A binder that settles on a β-sheet and its adjoining loop has to cover hydrophobic side chains while compensating nearby charges and backbone groups for the water they lose. The site considered here, on the UPF0235 protein DRR06_00145 from a Gammaproteobacteria bacterium, poses that problem to a 116-residue nanobody (VHH).

Target sequence: MRHYSWRQDTLLIYCHIQPNAAHSAIVGLYNERLKIRISAVATEGAANSCLVKYLAAQFGVPKNRVELIKGLTSRQKTIAITMPIKLPEQASIARA

Starting nanobody: EVKLVESGGGLVQPGGSLRLSCAASGSIGPFRAMGWYRQTPGKQRDLVADIFLLGYTDYGDSVKGRFTISRDNTKNTVYLQMNSLKPEDTAVYYCYGEDNYGKKYWGQGTQVTVSS

Backbone model:
């Protein structure tokens, strides 16, 4: 299974989140998910907020185009990004 | 105490339309997600549609193109416009809400019957 899918102009990303990192980074693939390190403590509110902010910057959109769909309290998350302007090379995502 | 109250169910002929609504009572901010599941006797609840605070929507395969979900965040209310109804859509429809802490809330259900 792929780590992403497209629904028209909305990109869905299936992620594995590693909190408590020194720096936030898209690492690559892990177990058919996009592995993302997040520089926030492992509390769900802090990690989720940091993840949304980081992905918004990486995909070139404001935060209100990035929404956590599944995995609110899980390290395995689904993120929706509406009309991303950039596709980071490390994410290995092709346009639809 | 937070309660979800559904309305709009009933009996309708095939090809007809219904609009369901579900309002959250109590002093609670908007749910991060609201939606509808349906259940026929002896079966598990199936996703009909859900909608997230920022507008992301998802639909069950059998209702895509016929049903439209929407929400009014100021009223903490979710709506389901059901068009081109089929006998297969007959079920109890449950309103669903999820708060920012992951707690899930369910309505009592409203019957939708599509029959000639």

All structures and effects on binding come from a computational model, and none is measured. Each mutant is built on the parent, the best design so far, and compared with it. Numbering is sequential along each chain, and CDR1 to CDR3 are the nanobody's variable loops.

## Mutant 1: Y56F/T57A

Y56F/T57A removes hydroxyls from neighboring CDR2 residues. Binder Y56 hydrogen-bonds to target R7 and lies against R7, T10, L12, I69 and A80, while binder T57 bonds to R7 through its backbone.

Carrying Y56F/T57A, the binder is predicted to bind less well than the parent. The model cannot place it reliably on the target. Either side chain may help seat CDR2, but their effects cannot be separated here.

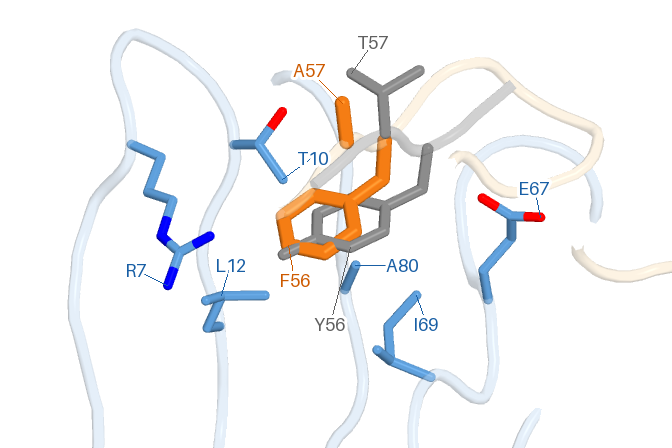
Y56F/T57A beside target R7, T10, L12, I69 and A80, with old side chains in gray, new ones in orange and target residues in blue. Throughout, dashed lines are the polar contacts of just the one model drawn; the text goes by what most predictions agree on, which may be fewer bonds.

## Mutant 2: L54P/N100K

L54P/N100K alters CDR2 and CDR3. Binder L54 rests on target N64 and E67 and makes a backbone hydrogen bond to E67, whereas binder N100 only grazes target L72.

Our calculations indicate that L54P/N100K favors complex formation, and this mutant becomes the parent. The pose shifts, with P54 meeting target I69 and K100 still just brushing L72. Binder R32 gains contact with target I69, binder A33 meets target K70, and binder Y37 hydrogen-bonds to that lysine. Meanwhile, binder F52 and L53 release E67, and binder Y56 loses its bond to target R7.

Proline restricts the backbone and has no amide hydrogen, so it may encourage this rearrangement, although neither substitution is tested alone.

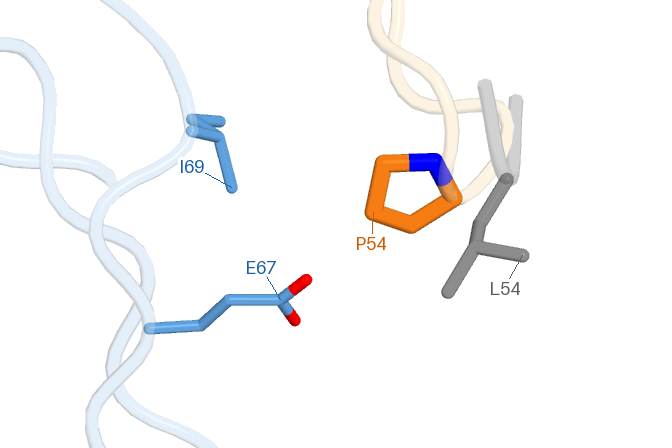
L54P beside target E67 and I69, with the old binder superimposed on the new pose.

## Mutant 3: D50G

D50G deletes a CDR2 side chain that lies against target K70 and forms a salt bridge with it, a close pairing of opposite charges.

In the model, D50G seems highly unfavorable to binding, and no dependable pose emerges. A lysine is costly to shield from water, and the aspartate probably offsets that cost. Glycine may also loosen the backbone.

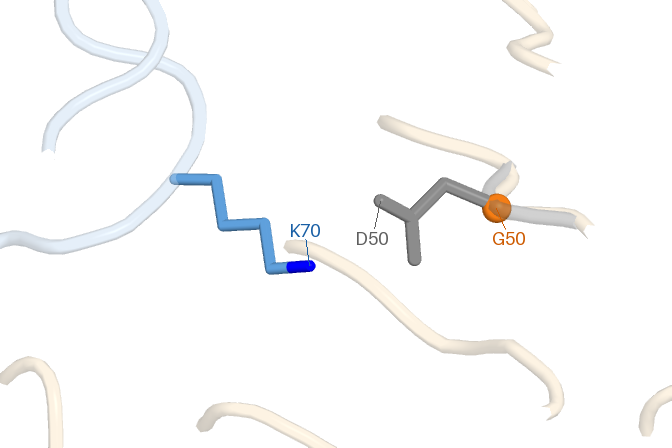
D50G beside target K70, with the mutant superimposed on the parent's pose.

## Mutant 4: Y56A/T57I

Y56A/T57I removes an aromatic ring from CDR2 and enlarges its neighbor. In this parent, Y56 covers target R7, T10 and L12, and the backbone of binder T57 still bonds to R7.

With these substitutions, predicted binding is severely impaired, and the binder's position is uncertain. Alanine cannot cover the surface that a ring does, which is a plausible cause, though the isoleucine may contribute.

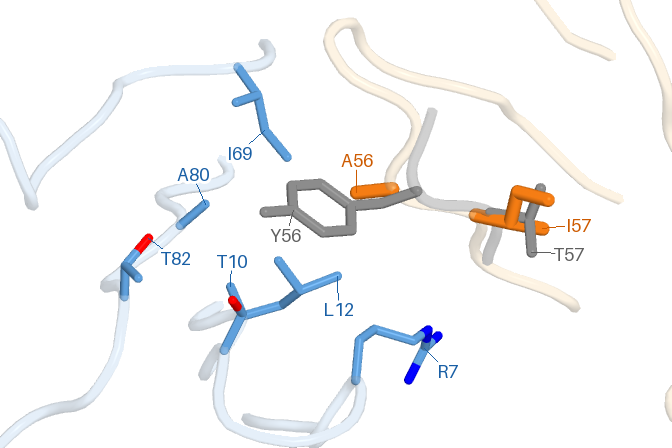
Y56A/T57I, overlaid on the parent's pose, near target R7, T10, L12, I69 and A80.

## Mutant 5: R32N

R32N puts a short, neutral amide in CDR1. Binder R32 hydrogen-bonds to the backbone of target L68 and lies along I69 and L72.

The calculations indicate that R32N disfavors complex formation. N32 only skims I69 and L72, the bond to L68 is gone, and binder E98 no longer rests on target G71. Asparagine can donate hydrogen bonds, but it apparently lacks the reach needed here.

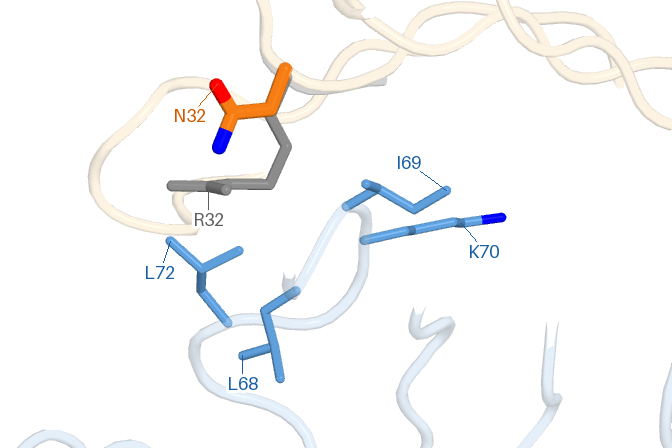
R32N beside target L68, I69, K70 and L72.

## Mutant 6: F52Y

F52Y adds a hydroxyl to a CDR2 ring that sits against target I69 and K70.

Placed in the parent, F52Y appears favorable to computed binding, and it is carried forward with L54P/N100K. Y52 keeps the old contacts and also reaches target T78. No new hydrogen bond is evident for its hydroxyl, so the benefit may come from a fuller fit against the sheet.

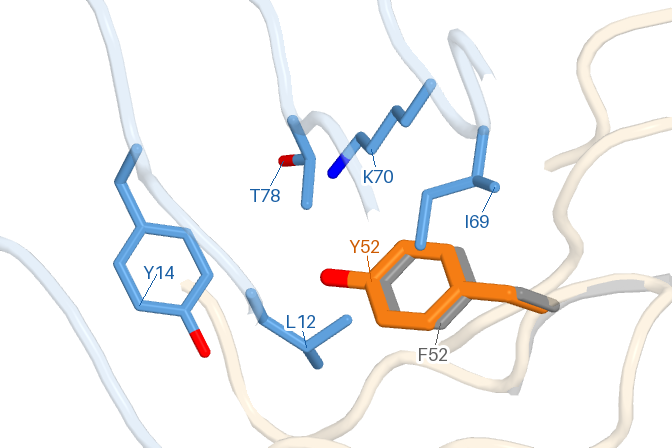
F52Y among target L12, Y14, I69, K70 and T78.

## Mutant 7: Y52W

Y52W enlarges the same CDR2 ring, which now touches target I69, K70 and T78.

Carrying Y52W, the binder is expected to bind far less well than the parent, and it has no well-defined pose. Since both phenylalanine and tyrosine fit, the space probably accepts a longer side chain more readily than the broad fused rings of tryptophan.

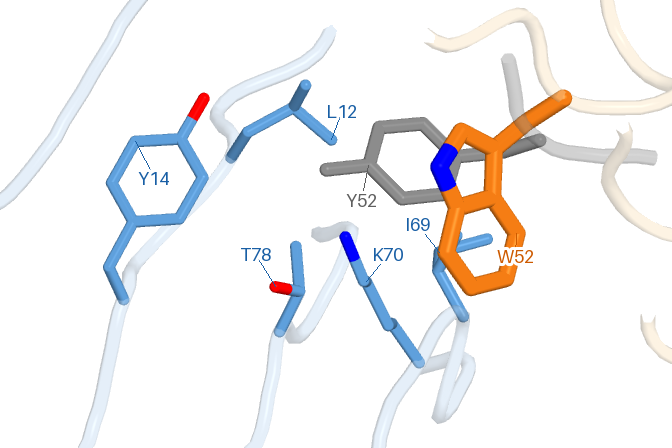
Y52W among target L12, Y14, I69, K70 and T78.

## Mutant 8: K100L

K100L replaces a charged CDR3 residue with a hydrophobic one. Binder K100 has only glancing contact with target L72.

Our calculations indicate that K100L strongly disfavors the complex. L100 touches L72 just as lightly, so the contacts do not explain the result. Loop conformation or longer-range electrostatics could be involved.

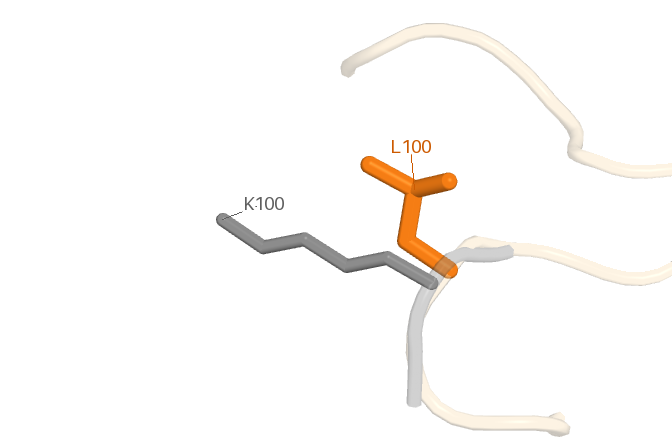
K100L, with no target residue near enough to be drawn.

## Mutant 9: Y56N/D58Y

Y56N/D58Y removes one CDR2 ring and introduces another. Binder Y56 covers target R7, T10 and L12 and, in this parent, hydrogen-bonds to T10. Binder D58 forms a salt bridge with target R7 and both touches and hydrogen-bonds to target Y14.

The pair seems very unfavorable to modelled binding, leaving no trustworthy pose. Loss of the ring at 56, loss of the charge at 58, or both could be responsible.

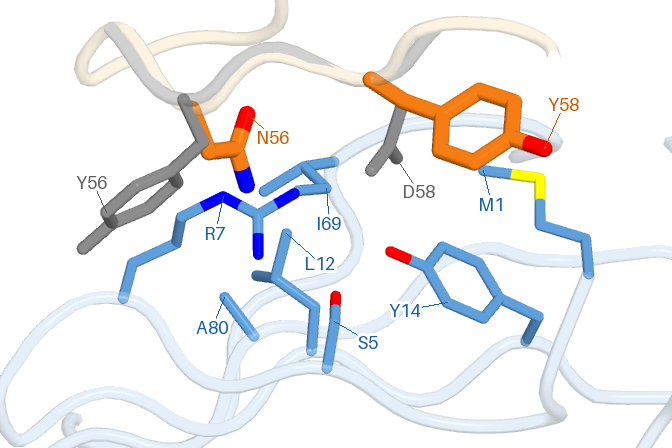
Y56N/D58Y, overlaid on the parent's pose, near target R7, L12, Y14, I69 and A80.

## Mutant 10: E98D

E98D shortens a CDR3 side chain by one methylene while keeping its charge. Binder E98 lies against target K70 and G71 and hydrogen-bonds to the backbone of G71 and L72.

With E98D, the binder is greatly impaired in predicted binding and cannot be placed with confidence. Charge alone appears insufficient. Hydrogen bonds depend sharply on distance and angle, and aspartate probably falls short of the target's loop.

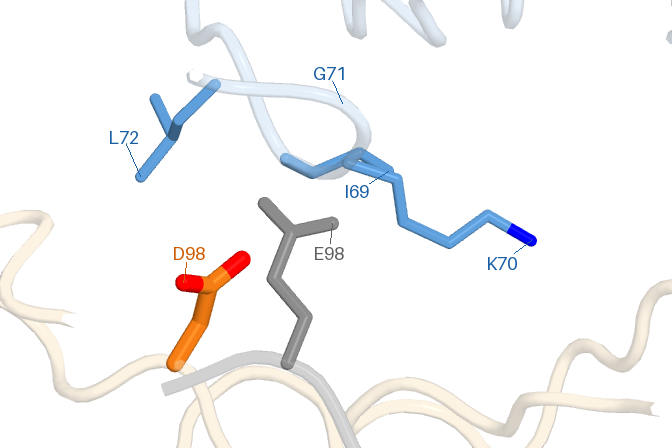
E98D beside target I69, K70, G71 and L72.

## Mutant 11: E98T

E98T puts a short, neutral side chain in place of the same glutamate, which spans target K70 to L72.

The calculations indicate that E98T strongly disfavors complex formation, and they yield no reliable pose. Threonine lacks both the charge and the length of glutamate. Taken with E98D, this suggests that reach is the shared deficiency.

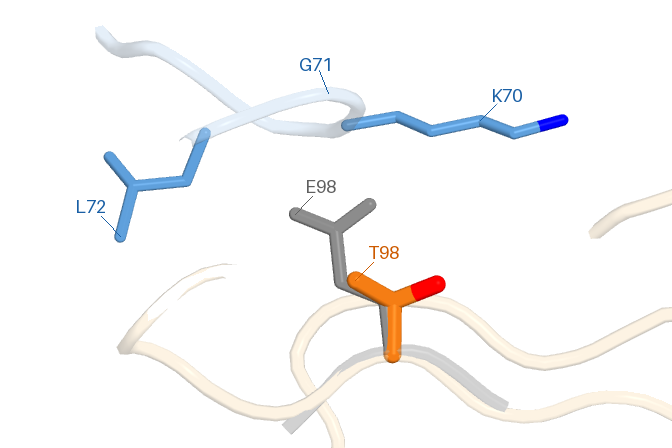
E98T, overlaid on the parent's pose, beside target K70, G71 and L72.

## Mutant 12: Y56F/E98T

Y56F/E98T combines changes in CDR2 and CDR3. Binder Y56 hydrogen-bonds to target T10 while covering R7 and L12, and binder E98 holds the backbone of target G71 and L72.

In the model, this combination seems highly unfavorable to binding, and the pose is unresolved. E98T alone already brings a large predicted loss, so little can be learned here about the tyrosine's hydroxyl.

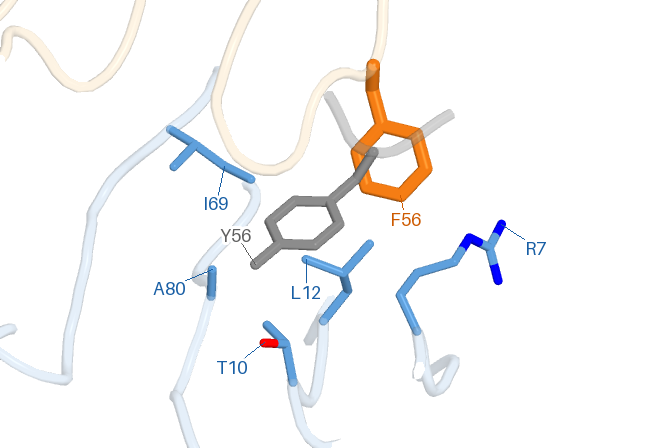
The Y56F substitution beside target R7, T10, L12, I69 and A80.

## Mutant 13: R32V

R32V places a small, branched hydrocarbon in CDR1. In the current parent, R32 bonds to the backbone of target L68 and runs along I69, K70 and L72.

Carrying R32V, the binder is predicted to bind much more weakly, with no settled orientation. Valine's side chain cannot hydrogen-bond and, like asparagine's, is probably too short to span this surface.

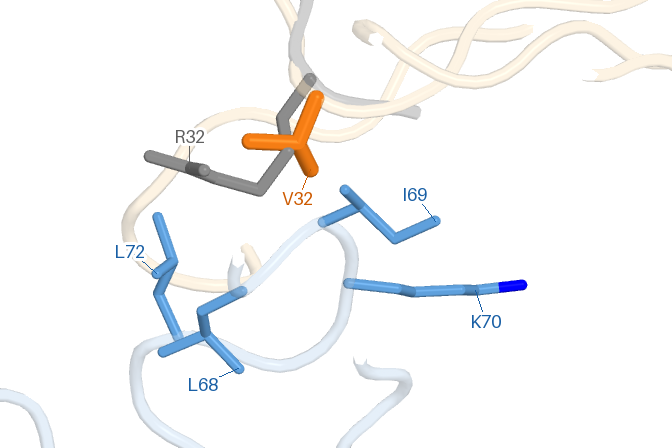
R32V beside target L68, I69, K70 and L72.

## Mutant 14: R32E

R32E reverses the charge of that arginine, the binder's partner for the backbone of target L68.

Our calculations indicate that R32E heavily disfavors the complex, and no convincing pose results. A carboxylate cannot donate a hydrogen bond to a backbone carbonyl, and nearby target E67 may repel it. All the replacements at this position point toward a need for a long hydrogen-bond donor.

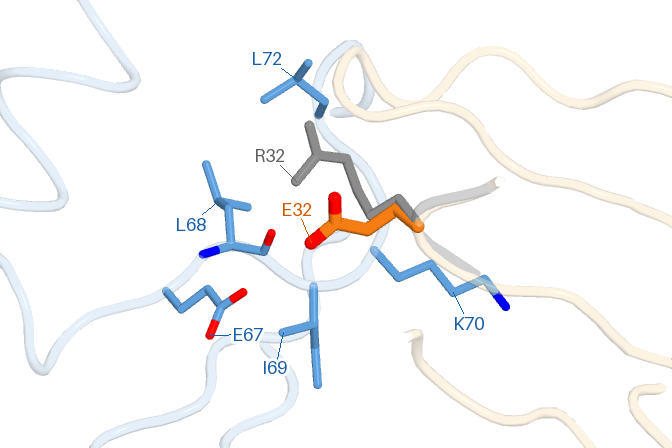
R32E, overlaid on the parent's pose, near target E67, L68, I69, K70 and L72.

## Mutant 15: Y96E

Y96E exchanges an aromatic ring in CDR3 for an acid. Binder Y96 leans on target K70 and hydrogen-bonds to it.

Placed in the parent, Y96E seems favorable to predicted binding, and it is kept. E96 forms a salt bridge with K70, joining binder D50 around the lysine. A charged partner probably compensates the enclosed ammonium group better than a neutral hydroxyl does.

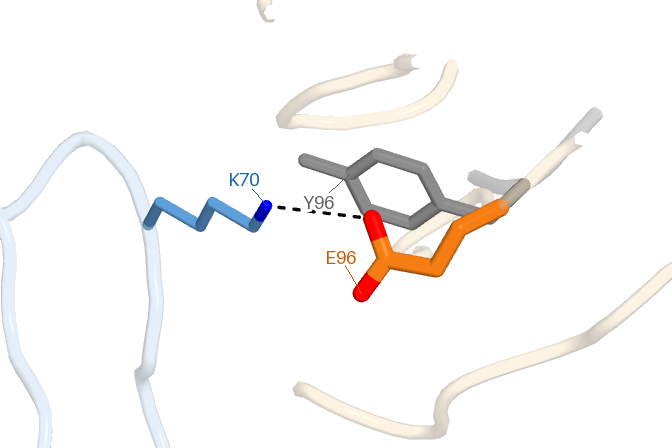
Y96E beside target K70.

## Mutant 16: D50W/Y52W

D50W/Y52W brings two tryptophans into CDR2. Binder D50 pairs with target K70, and binder Y52 contacts target I69, K70 and T78.

Relative to the new parent, computed binding is severely impaired, and the model finds no secure placement. Crowding and loss of the salt bridge are both plausible causes, consistent with D50G and Y52W in earlier parents.

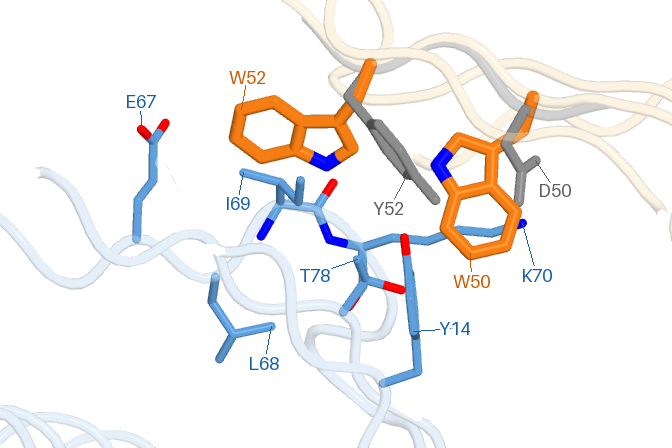
D50W/Y52W, overlaid on the parent's pose, near target Y14, I69, K70 and T78.

## Mutant 17: F31M

F31M swaps a CDR1 ring for a flexible hydrophobic chain. Binder F31 makes no persistent contact with the target.

The calculations indicate that F31M is roughly neutral toward complex formation, and the parent keeps F31. M31 finds no lasting partner on the target either, which probably explains the tolerance.

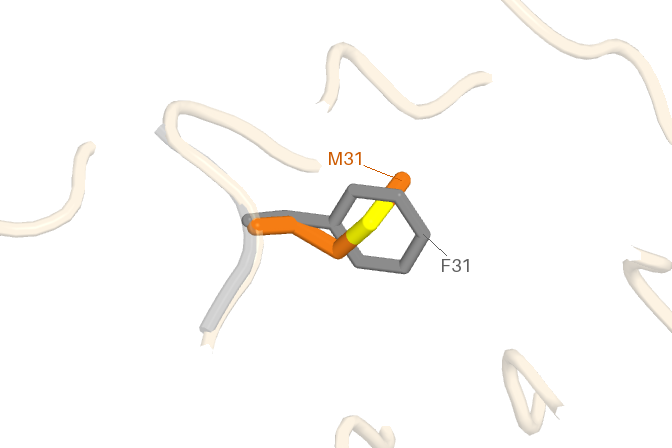
F31M, with no target residue close enough to appear.

## Mutant 18: Y52F/G102R

Y52F/G102R restores the original CDR2 phenylalanine and adds a large, charged side chain to CDR3. Binder Y52 touches target I69, K70 and T78, and the backbone of binder G102 hydrogen-bonds to target T73.

The pair seems strongly unfavorable to modelled binding and gives no reliable pose. Y52F undoes an earlier gain, while arginine may crowd the interface or distort the loop. The share due to each is unknown.

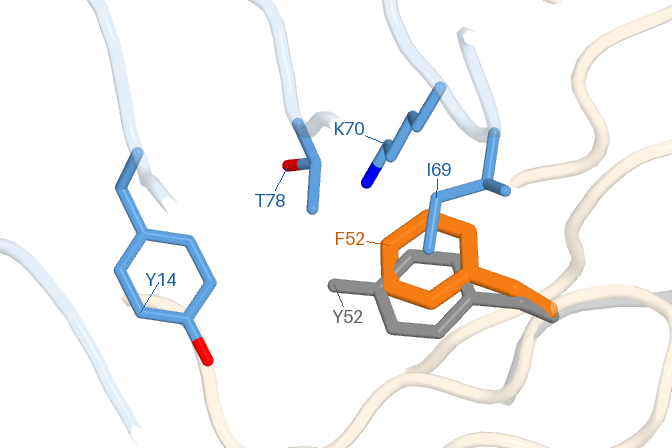
The Y52F substitution, overlaid on the parent's pose, near target Y14, I69, K70 and T78.

## What the target asks of a binder

The best design is mutant 15, which carries F52Y/L54P/Y96E/N100K. It is predicted to bind far better than the starting nanobody, and its interface is modelled with confidence.

Final sequence: EVKLVESGGGLVQPGGSLRLSCAASGSIGPFRAMGWYRQTPGKQRDLVADIYLPGYTDYGDSVKGRFTISRDNTKNTVYLQMNSLKPEDTAVYYCEGEDKYGKKYWGQGTQVTVSS

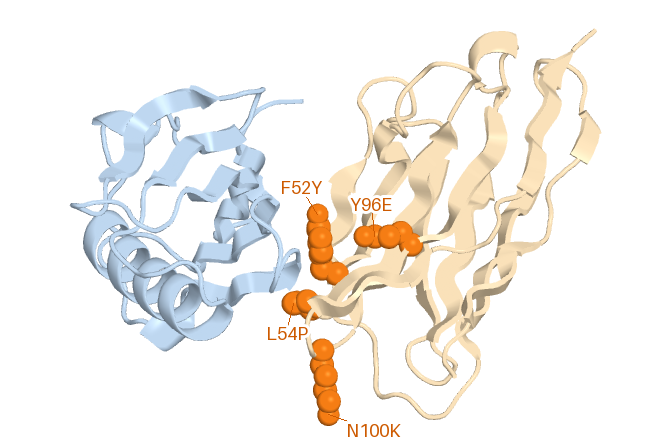
The final complex, with the target in pale blue, the binder in pale orange and side chains that differ from the start as orange spheres.

The predictions favor a binder that surrounds target K70 with acids at positions 50 and 96, supported by binder A33 and framework Y37. They also favor side chains long enough to reach the target's backbone: arginine at binder position 32 for target L68, and glutamate at 98 for target G71 and L72. Tyrosine is the preferred ring at binder position 52, where it covers target I69, K70 and T78.

Other preferences rest on combined substitutions and are less certain. The favored design sets P54 against target I69, Y56 over target R7, T10 and L12, and D58 beside target R7 and Y14. The backbones of binder T57 and G102 bond to target R7 and T73, respectively. Lysine is also strongly preferred to leucine at binder position 100, for reasons the contacts leave open.

On the binder, the predictions argue against shortening residues 32 or 98, reversing the charge at 32, removing the acid at 50 and placing tryptophan at 52. Even a replacement of similar chemistry can be costly in the model if its length or width does not match the site.